# Fitting a minibinder to an ASCH domain

A lysine sits on a short loop between a strand and a helix of this ASCH domain-containing protein, with a phenylalanine a few residues along. Around that lysine, a 77-residue minibinder was modelled and mutated. Every structure here was computed, and every effect on binding is a judgment drawn from a predicted interface, not a measurement.

The target: MMYEIFISLKPQFSELIRQRKKTHEFRKYRPRHEIKRLWIYVTHPVSALKYIAEVGKLVEYPTRIPEDGVGNKEFNTGLKKSKYAFPILHLYELREPIHLRRLRNEFGFAPPQSFAYIDKYESLVEYVKDSGLRRLF

The starting binder: QSEAEQYLDRNLTADEFQRALERDRARGMSDREVTLAYYLYYVRHGGSSSSSSSAADDGVNEEQDEDDEILERELQQ

In silico complex, binder last:
């Protein structure tokens, strides 16, 4: 069974994903379930739910990844504390990003410090699906 | 001095910064400079806030501290 999670990401790194310069998202933890989508809240100063990334199978060090993105060479050396990598396969942008004030007031959303399964925010998930996405790649 | 540093001295709110950056991107500011502008904004405003303020405004994400160091080296080439 495939799951989906919210994560928080700094704007400089969401920009690198959008530019296709960041090909993997690095994490120190392995989620219990297999993950197919990352719902990306972009942190201050953007402070908005803005992207959904489709991801491939999680890679655990010492399995190597292609050295074609920011941080990938460092992952392969084993010196990064983050031993897990989500390959980013496709990126979607919400047609209307949802700003933090609205996320909190209408959906009870708190930006995750690590991650949260989307099942925690059922109404937010339905709203996003109804509002629509634009495919970036 | 890089184009990304222009925002540091202007005392912009988050909204003002976002609007200015999007305008400059539309007028030809490079992807590299946009990424650097966000990084420099974070260093000035975001990097100090998690221990002394309400955490409800932003997700505190220590997972990305290593990635900031990598990015800094790449942007300062």
């Amino acid at each position: 069974m495939m799951y989906e999670i919210f994560i928080s990401l700094k704007p400089q790194f969401s920009e690198l994903i959008r530019q296709r310069k960041k090909t993997h998202e690095f994490r120190k933890y392995r989620p219990r379930h297999e993950i197919k989508r990352l719902w990306i809240y972009v942190t201050h100063p953007v402070s908005a739910l803005k992207y959904i990334a489709e991801v491939g199978k999680l890679v655990e060090y010492p399995t190597r990844i292609p050295e074609d993105g920011v941080g990938n060479k460092e992952f392969n050396t084993g010196l990064k504390k983050s031993k897990y990598a989500f390959p980013i396969l496709h990126l979607y942008e919400l047609r209307e990003p949802i700003h933090l004030r609205r996320l909190r007031n209408e959906f009870g959303f708190a930006p995750p410090q690590s991650f949260a399964y989307i099942d925690k925010y059922e109404s937010l998930v339905e709203y996003v699906k109804d509002s629509g996405l634009r495919r970036l790649f | 001095q890089s184009e990304a540093e222009q925002y540091l001295d202007r005392n912009l709110t988050a909204d003002e910064f976002q609007r200015a950056l999007e305008r400059d991107r539309a007028r030809g500011m490079s992807d590299r400079e946009v990424t650097l502008a966000y990084y420099l904004y974070y260093v000035r405003h975001g990097g100090s806030s998690s221990s002394s303020s309400s955490a409800a405004d932003d997700g505190v994400n220590e997972e990305q501290d290593e990635d900031d160091e990598i990015l800094e080296r790449e942007l300062q080439q």

In the starting model, the binder's third helix lay against the target's Pro11 to Gln19 stretch and its loop around Pro45. The binder's acidic fifth helix faced target Lys10, Phe13, Lys28 and Lys80. Each design was built on the running best, initially this starting sequence, and all mutations named are in the binder.

## The central loop and the acidic helix

Gln18Phe, Asp31Lys, Ala56Arg and Gly59His together produced far looser predicted binding than the running best. Phe18 kept its predecessor's contact with target Val46, and Lys31 stayed against target Gln19. Arg56 only grazed target Pro111, while His59 settled on target Gln113. Nearby, binder Asp58 lost its hold on target Tyr41 and Thr43, and binder Ala14 left target Pro45. Replacing a flexible glycine may have disturbed the loop, but no mutation was tested alone.

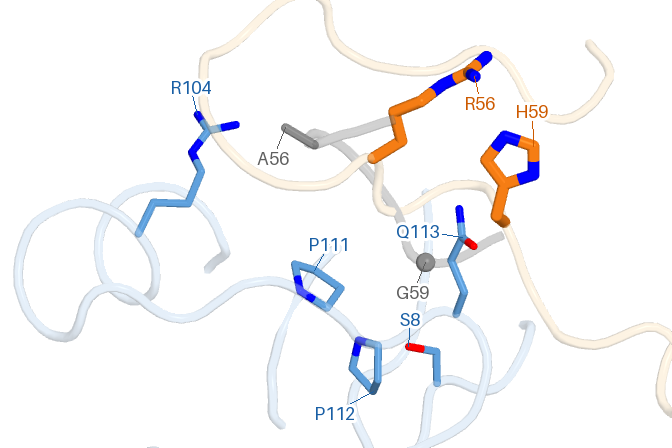
Gly59His and Ala56Arg near target Pro111, Pro112 and Gln113, with old side chains in gray, new ones in orange and target residues in blue. In every panel, a dashed line is a polar contact in that particular model; some don't hold up in repeat predictions, and the text doesn't count them.

With Tyr39Phe, Tyr42Ser, Glu63Asp and Glu74Leu, predicted affinity probably stayed level with the running best. Ser42 gave up the tyrosine's hydrogen bond and packing with target Lys10, while Phe39 and Leu74 drew back from target Gln12 and Val70, respectively. The shorter Asp63 traded a broad contact with target Arg27 to Tyr29 for a salt bridge to Lys28. Either the lost contacts mattered little or the bridge offset them. The starting sequence remained the running best.

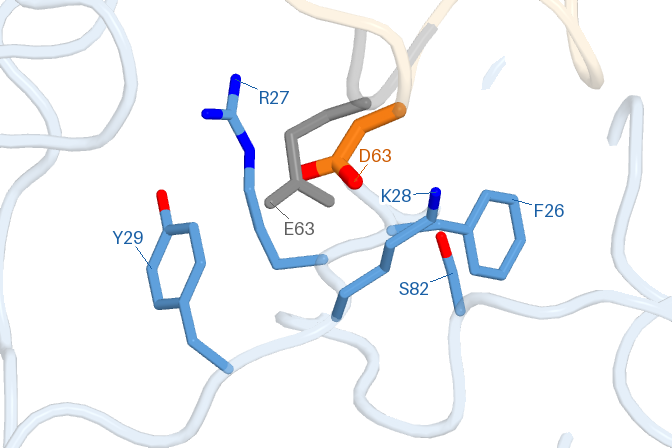
Glu63Asp beside target Arg27, Lys28 and Tyr29.

The binder was next altered by Ala14Phe, Tyr39Arg and Glu66Ile, and its modelled grip was greatly loosened. No reliable pose emerged, leaving only the old contacts as clues. Ala14 had rested on target Pro45, where a ring might not fit, and Tyr39 on target Gln12. Glu66 had formed a salt bridge with target Lys80 and a hydrogen bond to the backbone of Lys81, neither of which an isoleucine side chain can make.

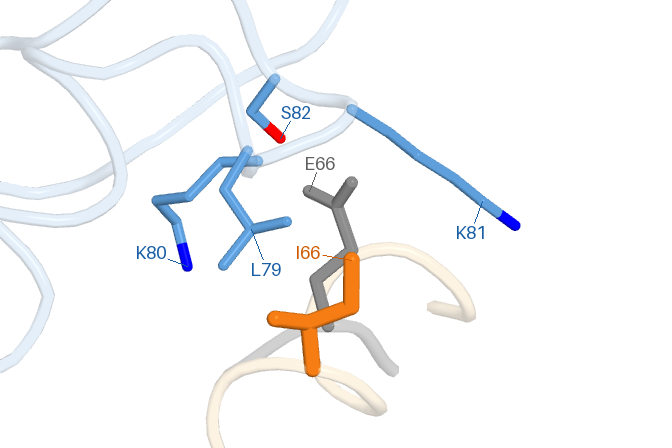
Glu66Ile with target Lys80, Lys81 and Ser82.

Glu62Lys, Glu63Tyr and Asp68Asn gave predicted binding equivalent to the running best. Position 62 only brushed target Lys28 with either charge. Tyr63 still covered target Arg27 to Tyr29 and added a hydrogen bond to Ser114. Asn68 lost the salt bridge to target Lys10 but held on to Gln12 and Phe13, suggesting that this particular charge was dispensable.

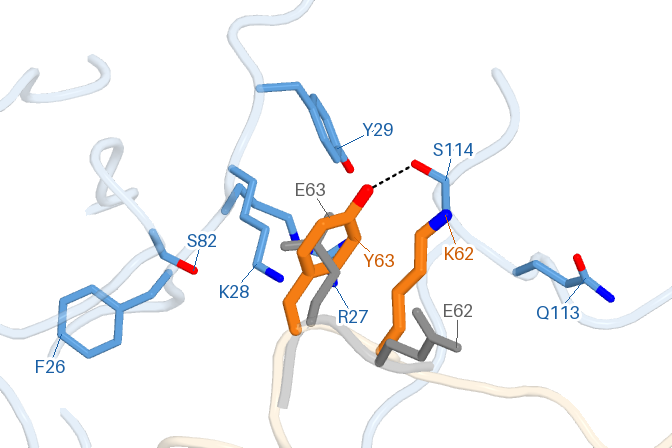
Glu63Tyr and Glu62Lys near target Arg27, Lys28, Tyr29 and Ser114.

## The helix around target Gln12 and Phe13

The computed affinity of the design carrying Ala56Gln, Glu62Gln, Asp65Pro and Leu71Thr probably matched the running best. Pro65 dropped a salt bridge to target Lys10, Gln62 made no lasting contact, and the small Thr71 no longer reached target Gln12, Phe13 or Leu16. In exchange, Gln56 met target His44, and the binder's loop found target Ser8 and Gln113. Those gains may have balanced the losses.

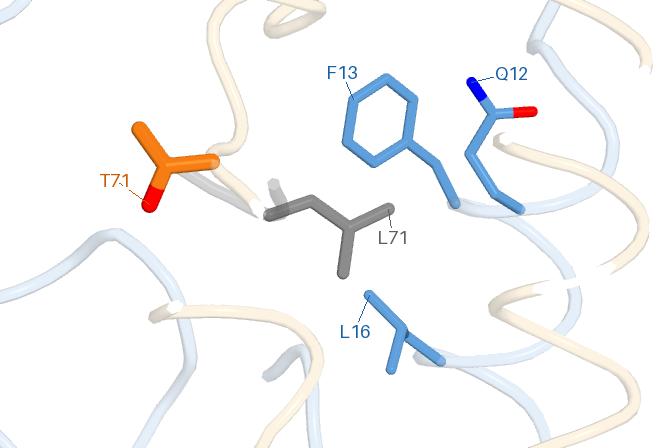
Leu71Thr facing target Gln12, Phe13 and Leu16.

Tyr38Phe, Ala55Val and Glu62Asp changed the binder next, and loosened its predicted grip. Tyr38 had spanned two parts of the target, touching Pro11, Gln12 and Glu15 on one side and Pro45 and Val46 on the other. Without the hydroxyl, Phe38 kept only the first group. Val55 lost a faint touch on target Gln113, and Asp62 gained a salt bridge to target Lys28. The ring's shortened reach is the likeliest cause, though it was not isolated.

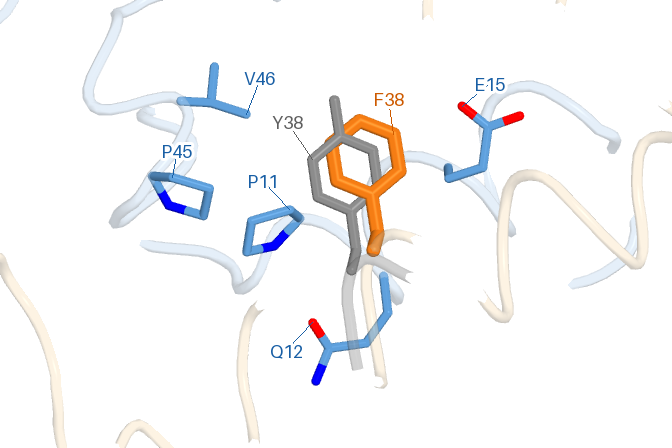
Tyr38Phe among target Pro11, Gln12, Glu15, Pro45 and Val46.

Against the running best, Asp31Asn, Thr35Asn, Tyr41Phe and Gln64Glu led to much weaker predicted binding. The model could not place this binder with confidence. Asp31 had touched target Gln19, and Thr35 had hydrogen-bonded to it while packing against Gln12 and Leu16. Binder Tyr41 had lain on target His44 and Pro45, and Gln64 along target Ser8 to Lys10. Even conservative swaps could evidently upset the model when combined.

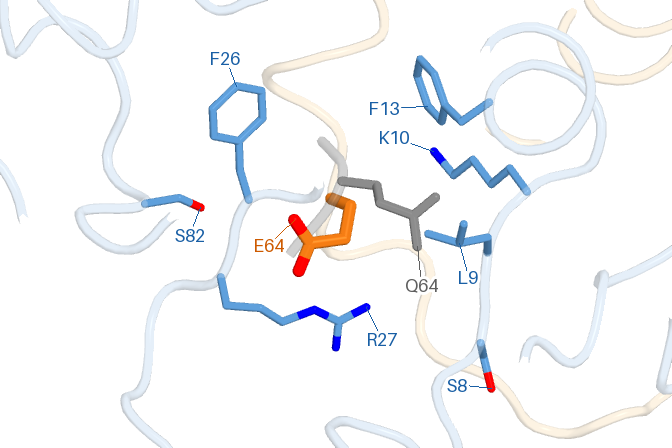
Gln64Glu beside target Ser8, Leu9, Lys10 and Phe13.

For the Arg25Leu, Asp67Trp and Leu71Trp design, predicted affinity probably sank far below the running best. Again there was no dependable pose. The mutations removed salt bridges from Arg25 to target Glu15 and from Asp67 to target Lys80. Positions 67 and 71 both faced target Phe13, a helical turn apart, so two tryptophans may have crowded that patch.

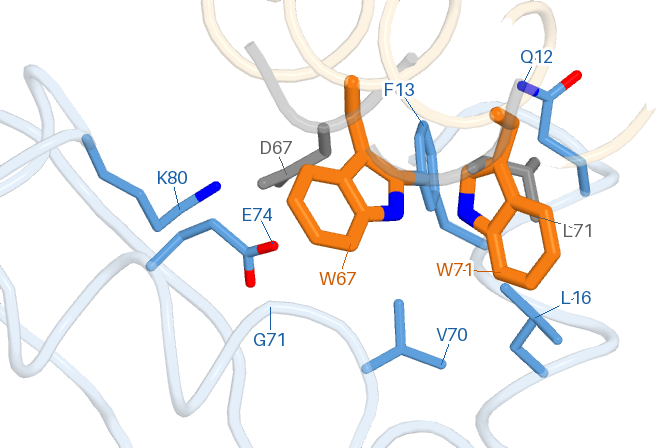
Asp67Trp and Leu71Trp near target Phe13, Leu16 and Lys80.

## The rim and the packed face

Introducing Asp57Val, Ile70Met and Arg73His left the modelled grip as it was. Val57 touched target His44, whereas the aspartate had touched Leu100. Met70 sat on target Gly71 and Glu74 just as isoleucine had, and His73 let go of a salt bridge to target Glu74. This rim appeared forgiving, although new contacts from the binder's loop may have compensated.

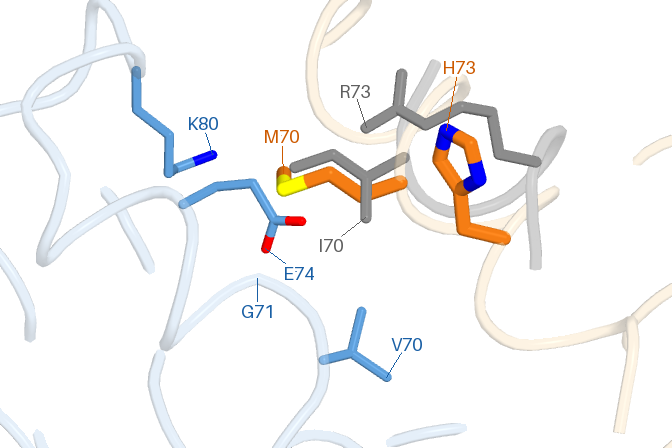
Ile70Met and Arg73His by target Val70, Gly71 and Glu74.

Arg25Glu, Ala55Lys, Glu63Arg and Asp68Asn yielded about the same computed binding as the running best. Reversing the charge at 25 simply swapped partners: Glu25 paired with target Arg18 and now had Glu15 as its like-charged neighbour. A mixed patch like this can plausibly accept either sign. Lys55 found no stable partner, Arg63 left target Arg27 to Tyr29 and made a backbone hydrogen bond to Lys10, and Asn68 again kept target Gln12 and Phe13.

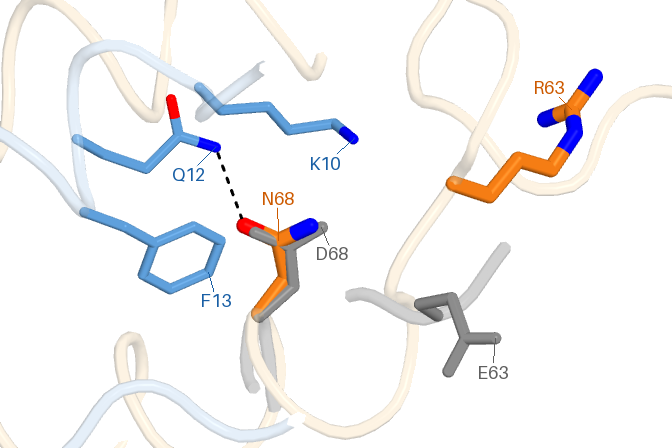
Glu63Arg and Asp68Asn near target Lys10, Gln12 and Phe13, with the old binder laid onto the new pose.

With Ala14Ser, Thr35Asn and Ala56Gly, affinity was predicted to fall well short of the running best. No convincing complex formed. Ala14 had packed on target Pro45, while Ala56 had only skimmed target Pro111. Thr35Asn had now appeared in two designs that lost their pose. Asparagine lacks threonine's methyl group and may fit poorly against target Leu16, but the accompanying mutations could share the blame.

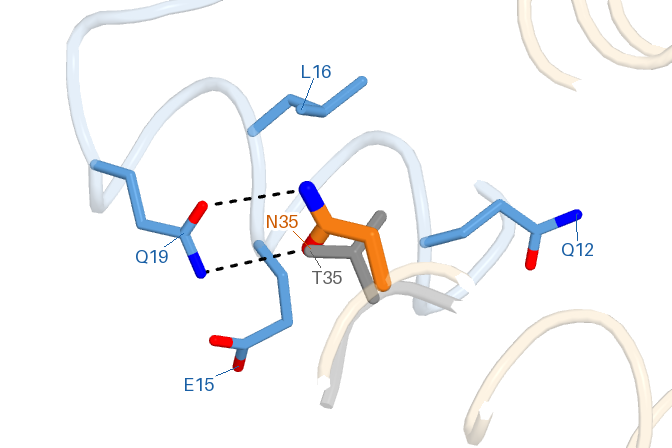
Thr35Asn opposite target Gln12, Leu16 and Gln19.

## The basic patch and its surroundings

The binder then took Arg25Ala, Glu63Asp and Gln64Glu, which tightened its predicted grip. Ala25 withdrew from target Glu15 and Arg18, and binder Asp31 picked up a salt bridge to Arg18. Asp63 kept its hydrogen bond to the backbone of target Lys28, reached Phe26 and added a hydrogen bond to Ser82. Glu64 stayed against target Leu9, Lys10 and Phe13, bringing negative charge to a basic region. Both acidic mutations had appeared earlier in groups that brought no gain, so context seemed to matter. All three mutations were carried into the new running best.

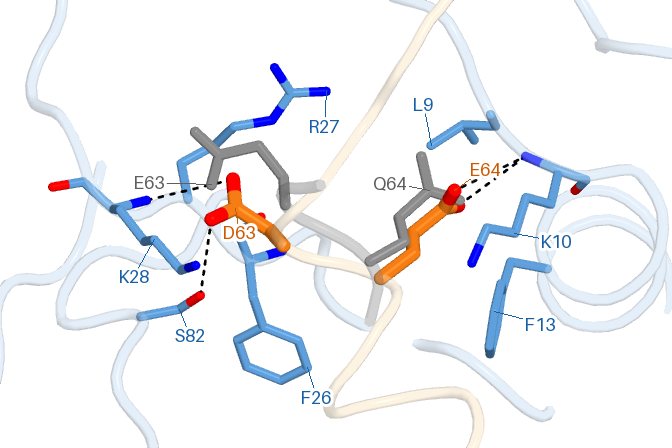
Glu63Asp and Gln64Glu among target Lys10, Phe13, Phe26, Lys28 and Ser82.

Asp31Ser, Glu64Leu, Asp65Leu and Glu66Tyr resulted in far looser predicted binding than this running best. The pose became uncertain. Asp31 had paired with target Arg18, Glu64 and Asp65 had engaged target Lys10, and Glu66 had held target Lys80 and Lys81. Stripping a run of acids from a surface facing lysines probably removed much of the attraction.

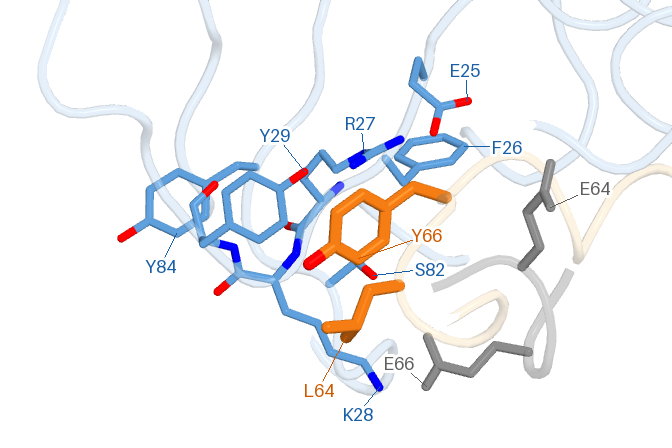
Glu66Tyr and Glu64Leu near target Phe26, Arg27, Lys28 and Ser82, with the variant laid onto the earlier design's pose.

The expected affinity of the Tyr39Lys, Glu66Tyr and Asp68Asn design probably dropped far below the running best. It too lacked a trustworthy pose. Tyr39 had only grazed target Gln12, and Asp68Asn, which removes a bridge to target Lys10, had been tolerated twice. That cast suspicion on losing Glu66 and its bridge to target Lys80, although a new positive charge at 39 might also have hurt.

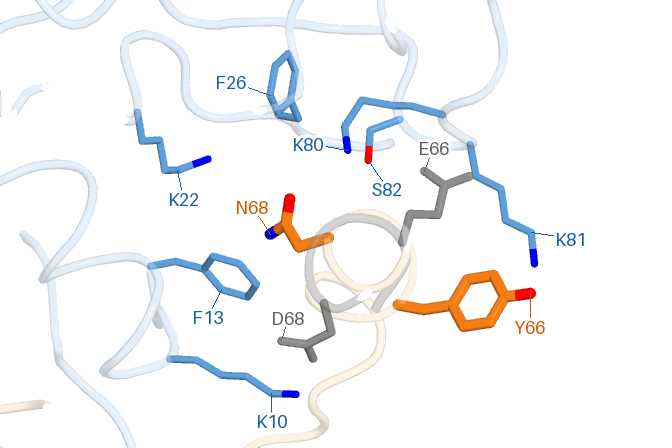
Asp68Asn and Glu66Tyr with target Lys10, Phe13, Lys80 and Lys81.

Gln18Glu, Ala25Arg, Asp68Leu and Glu74Leu were then applied, and the computed grip was tightened. Leu68 gave up polar bonds to target Lys10 and Gln12 but set a hydrophobic side chain against Phe13. Meanwhile, binder Glu64 formed a salt bridge with target Lys10, and binder Leu71 packed on target Leu16. The restored Arg25 paired with target Glu15 again, while Glu18 and Leu74 only skimmed target Val46 and Val70, respectively. A better nonpolar cover for Phe13, with Lys10 still paired, is a plausible explanation. This design, with all four mutations, became the running best.

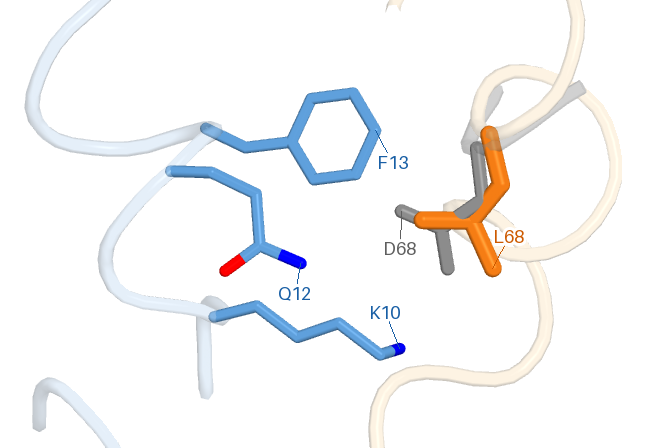
Asp68Leu beside target Lys10, Gln12 and Phe13.

Arg25Asn, Ser54Asn, Ile70Leu and Leu74Val produced much looser predicted binding than the running best. Asn25 lost the bridge to target Glu15 and merely grazed Val46, Lys50 and His99, while Asn54 brushed target His44, Leu100 and Arg104. Leu70 left target Glu74, and Val74 had no steady partner. The binder appeared to have shifted. These small losses do not explain so large a drop, especially as an earlier design had done well without Arg25.

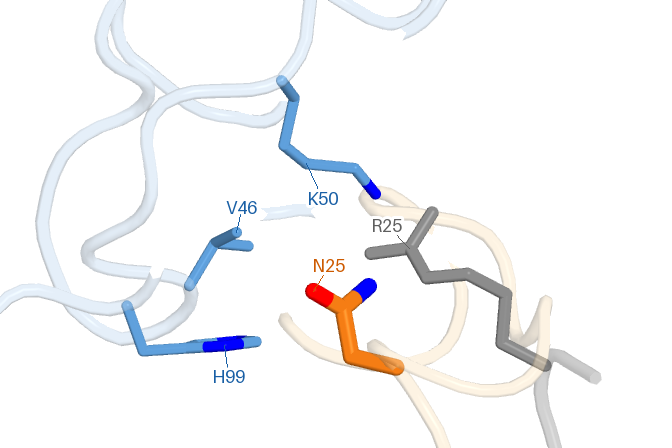
Arg25Asn near target Val46, Lys50 and His99, with the old binder laid onto the new pose.

## What this target wants

The best design overall differed from the start by Gln18Glu, Glu63Asp, Gln64Glu, Asp68Leu and Glu74Leu. It was predicted to bind more tightly, with a confidently modelled interface.

Its sequence: QSEAEQYLDRNLTADEFERALERDRARGMSDREVTLAYYLYYVRHGGSSSSSSSAADDGVNEDEDEDLEILERLLQQ

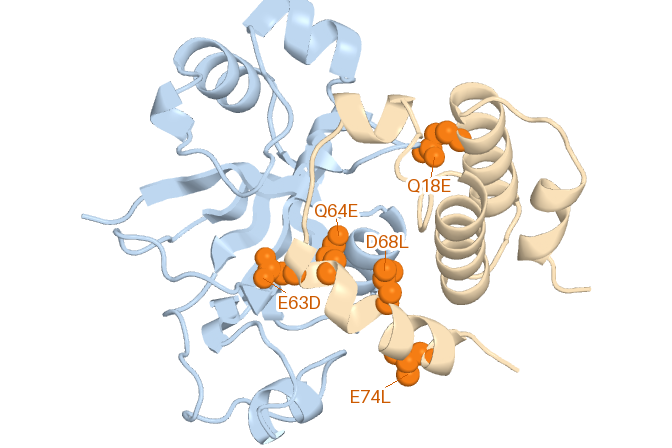
The whole final complex, with the target in pale blue, the binder in pale orange and side chains that differ from the start as orange spheres.

The predictions favored a run of acids at binder positions 63 to 67. Asp63 met target Arg27 and Lys28, Glu64 and Asp65 met Lys10, and Glu66 and Asp67 met Lys80. Glu66 looked least replaceable, since every design that changed it lost its pose. Next to these acids, the models favored leucines at binder positions 68 and 71 over target Phe13, though a smaller residue at 71 was tolerated.

Elsewhere on the binder, the predictions favored keeping Tyr38 to span target Pro11 and Pro45, Thr35 against target Leu16 and Gln19, and Asp31 beside Gln19. They also favored a small Ala14 on target Pro45 and an undisturbed loop around binder Asp58 and Gly59. Positions 42, 62 and 73 appeared more flexible.

The choices to avoid, on these predictions, were uncharged replacements for Glu66, asparagine at 35, phenylalanine at 38, positive charge at 39 and paired tryptophans over target Phe13. Because mutations always came in groups, each of these preferences remains an inference.